# Editing an antibody against 6-carboxy-5,6,7,8-tetrahydropterin synthase

The target, 6-carboxy-5,6,7,8-tetrahydropterin synthase from Candidatus Marinimicrobia (possibly one domain of it): MLEISKEFTFDMAHRLALHSGKCKNLHGHSYRLQVFLSSEKNSQGMIADFAEIKNMVKKEILSLLDHSTAIWSKDEMLMKAIPECFKRTVLPFETTAENLAEWIFVTLEKNEPRISKVILWETPASQAIYTR

The starting antibody Fv: VH: QVQLQQSGPELVRPGVSVKISCKGSGYDFTSYKMHWVKQSHAESLEWIGVINTNNGRANYNQKFKDKATMTVDISSSTAYLELARLTSEDSAIYYCARFDQTLTAFDYWGQGTLVTVSS VL: DIVMTQTPKFLLVSAGDKVTITCKASQSVQRYFTWYQQKPGQSPKLLIYYVSNRAAGVPDRFTGSGYGTDFTFTISTVQAEDLAVYFCQQVYSRPYTFGGGTKVEIK

Predicted structure:
């Protein structure tokens, strides 16, 4: 089995509504996202074309998250505070790096069964890693 | 208003193929993947597979990989399910369903297409 | 495949009763878990997504809870229009499997 990866960045604002510290305030990160695929090589000696991976992640993930405010659907305060004229991404979970990494993996896997790992950095030193 | 409109009922003999359509309207068709679900009786729902409406790439439940073929026509905002070599076990209602990744759920379903295979 | 075991298969209740339906997954699905309602002659309708979030227009008498492998759906005060088959589904891991359904009838 071989493994390949592609990295992406996106900027997103959020808060953790149930957090007892500074993350309860609305704030933003420049996230780094790395997506891994694992399989046997095809007849052309590749697992996948990197452009294909780029297009998939851009369409399915970055189109929703980049330059957006992510809002937990049960965070009534933030739902009221951010008007719909701004880009908003309403998600059914607190937008922790762990929940986002899992969600990204589950979302991509629906049409990309070769996905093997997602790494999401919310800061240069802090990351969540999701594997199955 | 989001609507998934499926083609009408099919009555066919064993051994032939049938092709079901599902036209999406009221939303950006290529922003949501299309899924297909089989309902054999009131209490039996089975996931058939998913098709990427941007590029036509399909992934199947292993159970249906030799039975079903999913395609899309982006210009008409229509997804298709073709069922091959029909037997009585293929008699069912077939639904298309849109998956909303921010809800993590199937938020809109077609009205269903009844396929009846009679000997 | 993740097996979704839904109980009970059938409920006959009076209007105003509380309905409780359970669904057990053969392995953890985290919170990637949904409930659907299918009224007679209709397609399934999304009721509750991500365990406990009501879809738009769904009355608050419908609630869901759970995590991992054990999930519960409740109708606090059942009404005549709630006559339907209710299905659970996991959307965590392919193939996305459904429970066997619970038929709810009102006297």
């Amino acid at each position: 089995m071989l493994e390949i990866s592609k990295e992406f960045t996106f900027d997103m604002a959020h808060r953790l509504a149930l957090h007892s510290g500074k993350c309860k305030n609305l704030h933003g990160h420049s996230y780094r996202l790395q997506v891994f695929l694992s399989s046997e090589k095809n007849s052309q000696g590749m697992i996948a074309d990197f452009a294909e991976i780029k297009n998939m992640v851009k369409k399915e993930i970055l189109s929703l998250l980049d330059h957006s405010t992510a809002i937990w659907s049960k965070d009534e305060m933030l739902m009221k505070a951010i008007p719909e004229c701004f880009k908003r991404t309403v998600l059914p979970f607190e937008t922790t790096a762990e929940n986002l990494a899992e969600w990204i993996f589950v979302t991509l896997e629906k049409n990309e069964p070769r996905i093997s790992k997602v790494i999401l950095w919310e800061t240069p030193a802090s990351q969540a890693i999701y594997t199955r | 208003q989001v609507q998934l409109q499926q083609s009408g009922p099919e009555l066919v003999r064993p051994g032939v193929s049938v092709k079901i359509s599902c036209k999406g309207s009221g939303y950006d068709f290529t922003s949501y993947k299309m899924h297909w679900v089989k309902q054999s009786h009131a209490e039996s729902l089975e996931w058939i597979g998913v098709i990427n409406t941007n590029n036509g790439r399909a992934n199947y439940n292993q159970k249906f990989k030799d039975k079903a073929t999913m395609t899309v026509d982006i210009s008409s905002s229509t997804a298709y399910l073709e069922l091959a070599r029909l037997t009585s076990e293929d008699s069912a209602i077939y639904y298309c369903a849109r998956f909303d990744q921010t809800l993590t759920a199937f938020d809109y379903w077609g009205q269903g297409t009844l396929v009846t295979v009679s000997s | 495949d993740i097996v979704m075991t839904q109980t009970p298969k059938f409920l006959l209740v009076s209007a105003g009763d509380k309905v409780t339906i359970t669904c057990k997954a053969s392995q953890s699905v985290q919170r990637y878990f949904t409930w659907y309602q299918q009224k007679p002659g209709q397609s399934p309708k999304l009721l509750i997504y991500y365990v406990s979030n009501r879809a738009a227009g769904v009355p608050d008498r419908f609630t869901g809870s759970g995590y991992g492998t054990d999930f519960t759906f409740t109708i606090s005060t059942v009404q005549a229009e709630d006559l339907a088959v209710y299905f659970c589904q996991q959307v965590y891991s392919r193939p996305y499997t459904f429970g066997g359904g619970t038929k709810v009838e009102i006297k």

The site spans helical residues including Lys59, Glu60, Leu64, Glu102, Val106, Lys110 and Asn111, strand residues Leu91 and Tyr130, and loops carrying Lys74, Pro92 and Phe93. Antibody residues are marked HC (heavy chain) or LC (light chain) and numbered sequentially along each chain; unmarked residues belong to the target.

All structures and binding changes here are computed, and none is confirmed by measurement. Each candidate is compared with the baseline, the best design so far, initially the starting antibody.

## 1. HC T30W, LC V91W

Q: HC Thr30 grazes Lys59, and the LC Val91 backbone hydrogen-bonds to Lys110. How do two tryptophans change predicted affinity?

A: They probably lower it. HC Trp30 gains nothing, and LC Trp91 packs against Lys110 without the hydrogen bond. Added bulk may disturb the fit.

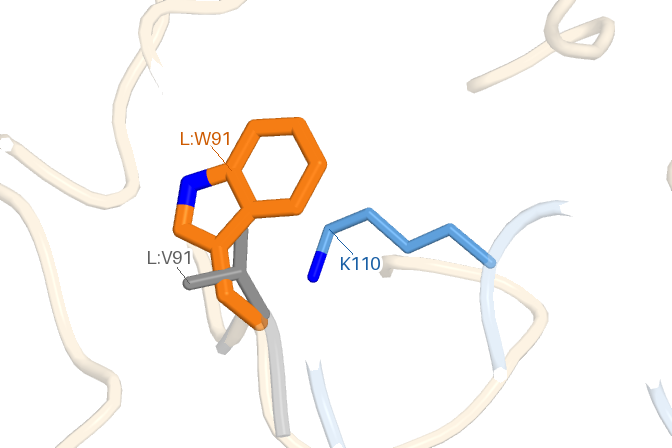
LC V91W beside Lys110, with the old side chain gray, the new one orange and the target blue. Dashes in these pictures mark polar contacts in a single prediction; the discussion ignores those that don't recur across predictions.

## 2. HC A58Q, Q101Y, T104I; LC Y50W

Q: HC Ala58 and HC Thr104 hardly engage. HC Gln101 hydrogen-bonds to the Glu60 backbone and rests against Leu64 and Thr107, while LC Tyr50 covers Pro92 and Phe93. Is this candidate a stronger binder?

A: No, it is predicted to be far weaker, with no reliable placement on the target. Larger rings might crowd the interface, but there are no trustworthy contacts to inspect.

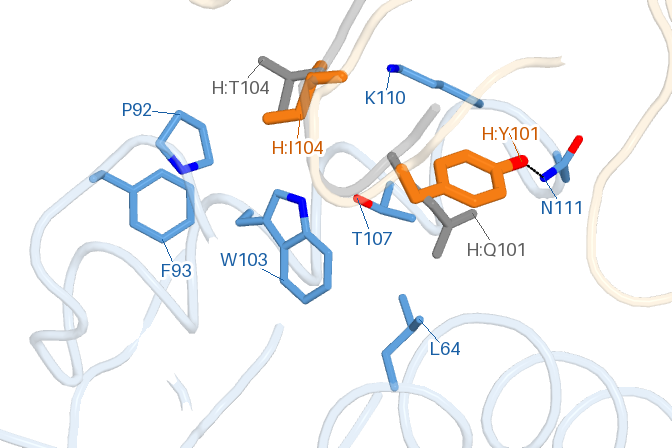
HC Q101Y and T104I with Leu64, Pro92, Trp103 and Thr107.

## 3. HC Q101L, LC S52D

Q: HC Gln101, in CDR-H3, offers Glu60 a polar tip, and LC Ser52 hydrogen-bonds to Lys74. Is predicted binding worse after these edits?

A: Yes, it is worse. LC Asp52 forms a salt bridge with Lys74, but HC Leu101 keeps the packing while dropping the Glu60 bond. That loss may outweigh the new charge pair.

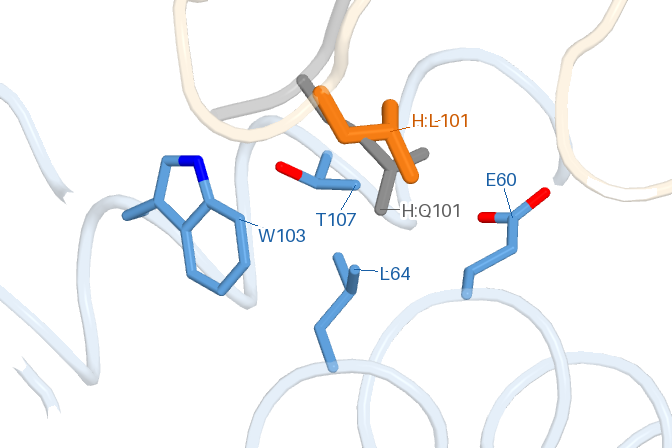
HC Q101L among Glu60, Leu64, Trp103 and Thr107.

## 4. LC Y92W, R94H

Q: In CDR-L3, LC Tyr92 contacts Val106, Tyr130 and Arg132, and LC Arg94 lies against Lys110. What happens to predicted affinity?

A: It probably falls. LC Trp92 keeps Val106 and gains a backbone bond to Lys110, but gives up Tyr130 and Arg132, perhaps a poor trade. LC His94 still meets Lys110.

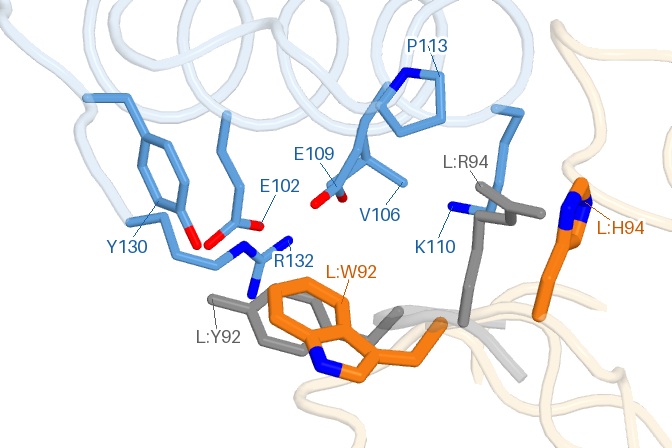
LC Y92W and R94H near Val106, Lys110, Tyr130 and Arg132.

## 5. HC N52Q, R57Y; LC S93K, Y96H

Q: HC Asn52 and HC Arg57 hydrogen-bond to Asn111, and the arginine pairs with Glu52 and Glu112. LC Ser93 bonds to Arg132; LC Tyr96 touches Lys110. Does this candidate bind more strongly?

A: No, it is modelled as weaker. Of those contacts only the Lys110 packing survives, so the dismantled polar network is a plausible cause.

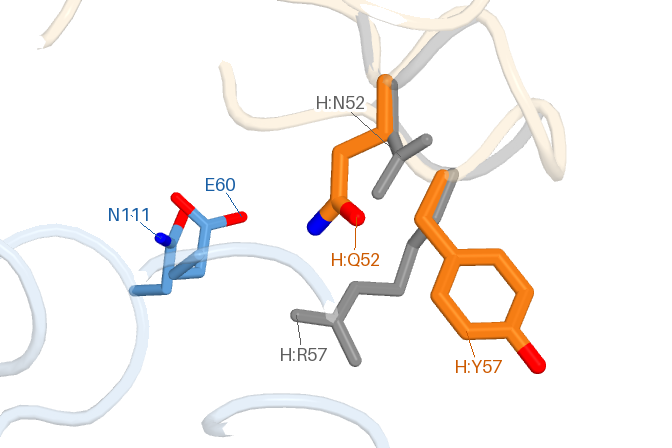
HC R57Y and N52Q near Glu60 and Asn111, with the old binder laid onto the new pose.

## 6. HC N54D; LC Y92T, S93T, R94Q

Q: HC Asn54 leans on Lys59, while LC Tyr92, LC Ser93 and LC Arg94 together reach Val106, Lys110, Tyr130 and Arg132. Is the candidate worse than the baseline?

A: Yes, it is predicted to bind worse. HC Asp54 gains a salt bridge to Lys59 and LC Gln94 bonds to the Lys110 backbone. But both threonines lose their hold, which probably costs more.

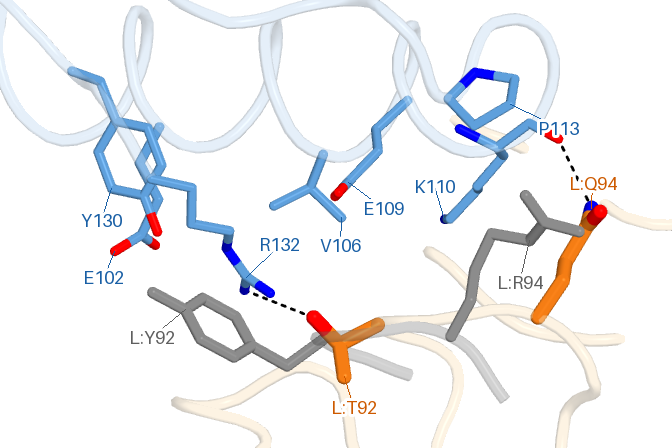
LC Y92T and R94Q near Val106, Lys110, Tyr130 and Arg132.

## 7. HC Q101K; LC S52D, R94Y, Y96F

Q: HC Gln101 bonds to the Glu60 backbone, LC Ser52 bonds to Lys74, and LC Arg94 and LC Tyr96 flank Lys110. How does predicted affinity respond?

A: It probably rises, and all four edits enter the baseline. HC Lys101 keeps the backbone bond and adds a Glu60 salt bridge, while LC Asp52 pairs with Lys74. Both new rings pack against Lys110, and removing the arginine may ease repulsion there. No edit earns sole credit: S52D also appears in the weaker candidate 3.

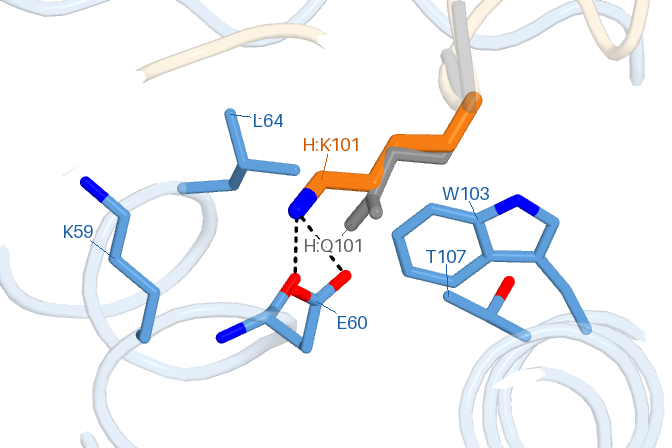
HC Q101K with Glu60, Leu64, Trp103 and Thr107.

## 8. LC Q30Y, Y32V

Q: In CDR-L1, LC Gln30 now hydrogen-bonds to Tyr130. LC Tyr32 bonds to Glu102 and packs against it and Val106. Is this a stronger binder?

A: No, it is predicted to be much weaker. LC Tyr30 makes only glancing contact, and LC Val32 retains just Val106. Valine, short and without a hydroxyl, likely cannot replace the ring.

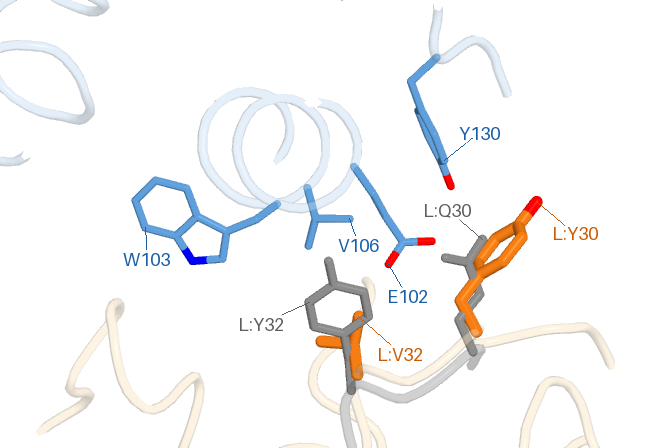
LC Y32V and Q30Y near Glu102, Val106 and Tyr130.

## 9. HC K33Y, N52S, K101H; LC Y50F

Q: HC Lys33 bonds to Asn111, which HC Asn52 now only brushes. HC Lys101 pairs with Glu60, and LC Tyr50 covers Pro92 and Phe93. Does binding suffer?

A: Yes, it is computed to be worse. HC Tyr33 bonds to Glu60 and LC Phe50 preserves the packing, but HC His101 lets go of Glu60 and Leu64. Histidine is shorter and mostly uncharged, so it may substitute poorly for lysine.

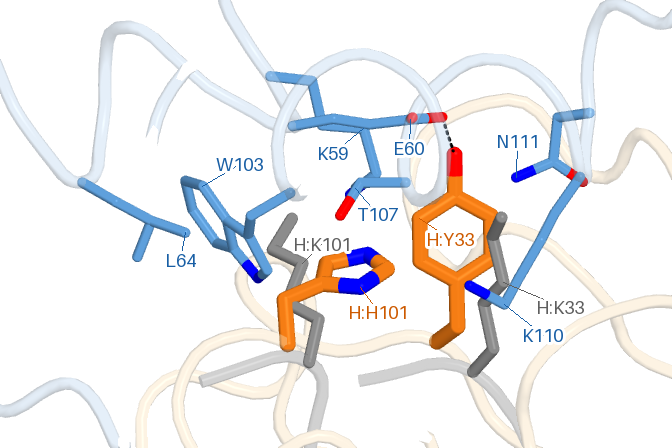
HC K101H and K33Y near Glu60, Leu64, Thr107 and Asn111.

## 10. HC N54P, T104K; LC Y32N, Y49Q

Q: HC Asn54 touches Lys59, HC Thr104 skims Trp103, LC Tyr32 holds Glu102 and Val106, and framework LC Tyr49 rests on Pro92. How does predicted affinity change?

A: It probably drops sharply, and no dependable bound arrangement emerges. Removing two interface rings is a reasonable suspect, though the proline or lysine could also matter.

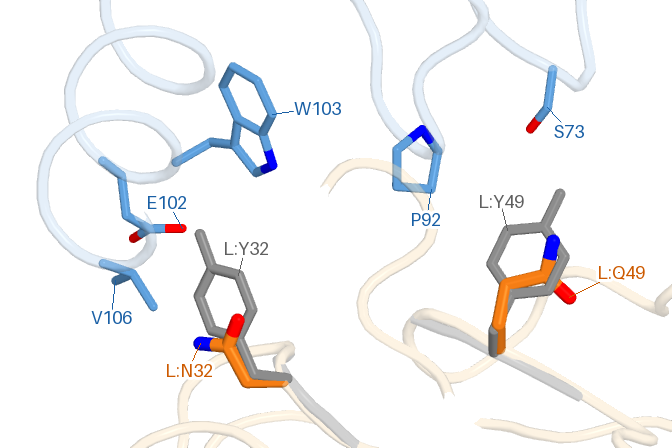
LC Y32N and Y49Q laid onto the earlier design's pose, near Pro92, Glu102 and Val106.

## 11. HC N54K; LC Y92Q, Y94L, F96I

Q: HC Asn54 meets Lys59, LC Tyr92 meets Val106, Tyr130 and Arg132, and LC Tyr94 and LC Phe96 meet Lys110. Is this candidate stronger?

A: No, weaker binding is expected. LC Gln92 keeps the hydrogen bonds but loses Val106; LC Leu94 stays on Lys110 while LC Ile96 disengages. Thinner packing may be responsible, as may placing HC Lys54 beside the like-charged Lys59.

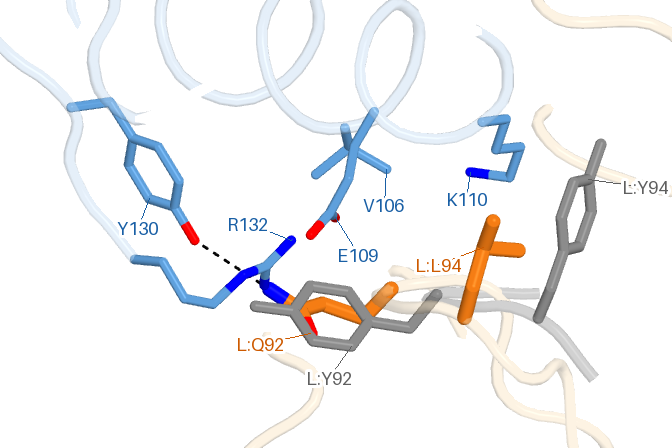
LC Y92Q and Y94L near Val106, Lys110, Tyr130 and Arg132.

## 12. HC K33H, LC Q30R

Q: HC Lys33 hydrogen-bonds to Asn111, and LC Gln30 to Tyr130. Does the candidate bind worse than the baseline?

A: No, it is predicted to bind better, and both edits are carried forward. HC His33 bonds to Glu60 instead, and LC Arg30 packs against Glu102 and forms a salt bridge with it. Engaging these glutamates likely helps, though the edits' shares are unknown.

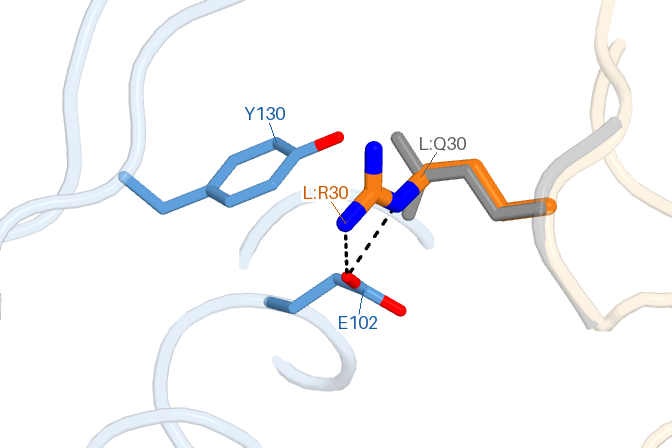
LC Q30R with Glu102 and Tyr130.

## 13. HC N54S, LC Y92R

Q: HC Asn54 rests against Lys59, while LC Tyr92 packs on Val106 and bonds to Tyr130. What do these edits do to predicted affinity?

A: They probably leave it about unchanged, so the baseline stays. HC Ser54 loosens from Lys59. LC Arg92 keeps Val106 and exchanges Tyr130 for a Glu109 salt bridge, so gains and losses may cancel.

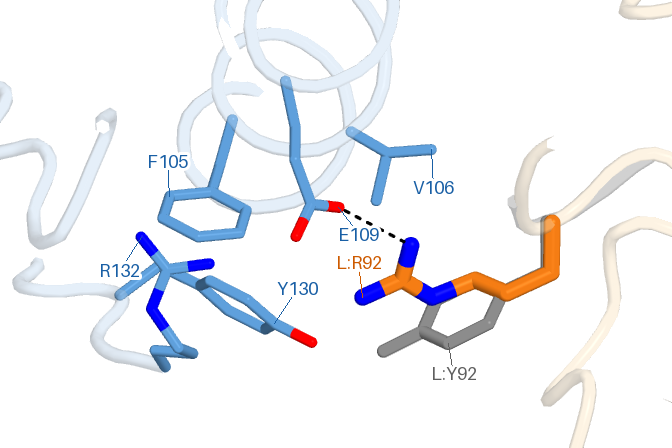
LC Y92R near Val106, Glu109 and Tyr130.

## 14. HC K101R, T102S; LC Y32I, F96G

Q: HC Lys101 pairs with Glu60, HC Thr102 sits against Leu64 and Leu91, LC Tyr32 holds Glu102 and Val106, and LC Phe96 touches Lys110. Is binding stronger?

A: No, it is modelled as far weaker. HC Arg101 preserves the lysine's contacts, but HC Ser102 loosens, and LC Ile32 and LC Gly96 make no lasting contact. Lost packing is the likelier cause.

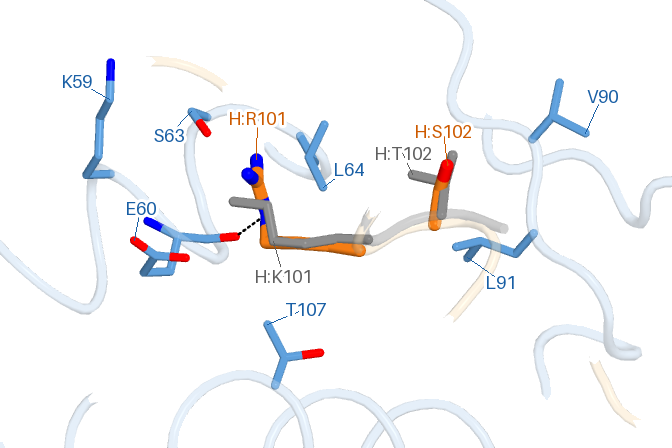
HC K101R and T102S near Glu60, Leu64 and Leu91.

## 15. HC K101R; LC R30V, Y49R, Y92Q

Q: HC Lys101 pairs with Glu60 and LC Arg30 with Glu102. LC Tyr49 meets Pro92, and LC Tyr92 meets Val106 and Tyr130. Is this candidate worse?

A: Yes, by prediction it binds worse. HC Arg101 again holds Glu60, but all three new LC residues only skim the target. Their lost salt bridge and packing probably explain the decline.

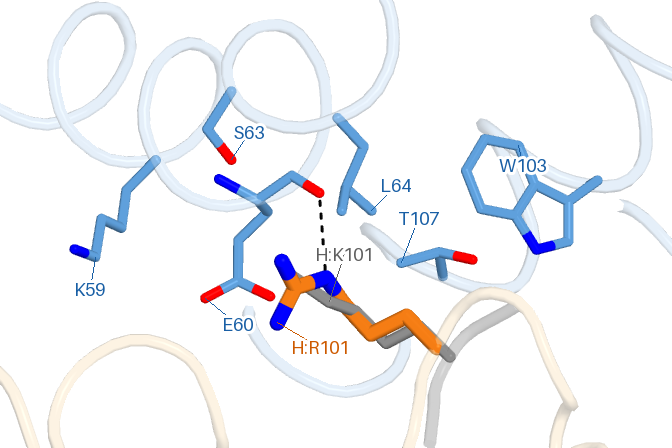
HC K101R with Glu60, Leu64, Trp103 and Thr107.

## What the target wants

The best design is candidate 12, carrying HC K33H and Q101K with LC Q30R, S52D, R94Y and Y96F. Its modelled interface is confident, and it is predicted to bind far better than the start.

Its sequence: VH: QVQLQQSGPELVRPGVSVKISCKGSGYDFTSYHMHWVKQSHAESLEWIGVINTNNGRANYNQKFKDKATMTVDISSSTAYLELARLTSEDSAIYYCARFDKTLTAFDYWGQGTLVTVSS VL: DIVMTQTPKFLLVSAGDKVTITCKASQSVRRYFTWYQQKPGQSPKLLIYYVDNRAAGVPDRFTGSGYGTDFTFTISTVQAEDLAVYFCQQVYSYPFTFGGGTKVEIK

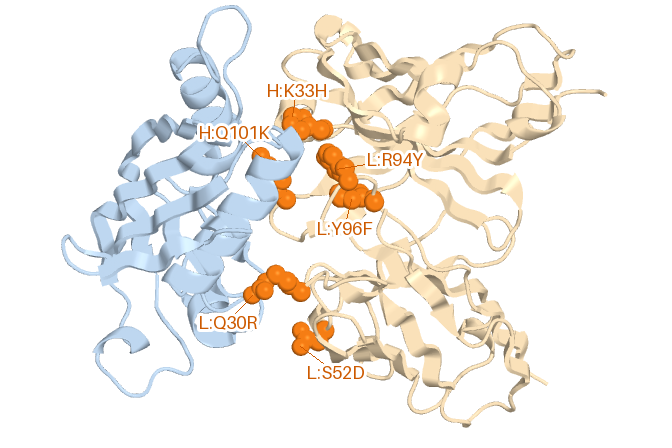
The final complex, target pale blue and binder pale orange, with side chains that differ from the start as orange spheres.

Every candidate combines edits, so individual preferences are inferences. The predictions favor complementary charges: lysine at HC 101 for Glu60, supported by a hydrogen bond from HC His33, arginine at LC 30 for Glu102, and aspartate at LC 52 for Lys74.

They also favor close packing: HC Thr102 against Leu64 and Leu91, tyrosine at LC 32 against Glu102 and Val106, and rings at LC 49 and 50 over Pro92 and at LC 94 and 96 around Lys110. LC 92 seems to suit tyrosine or arginine, both able to cover Val106 and reach a polar partner.

They disfavor giving up HC 101's bonds to Glu60, shrinking the interface rings, or buying a salt bridge at the expense of several existing contacts. Above all, they argue for keeping LC Tyr32, since every candidate replacing it is predicted to bind far worse.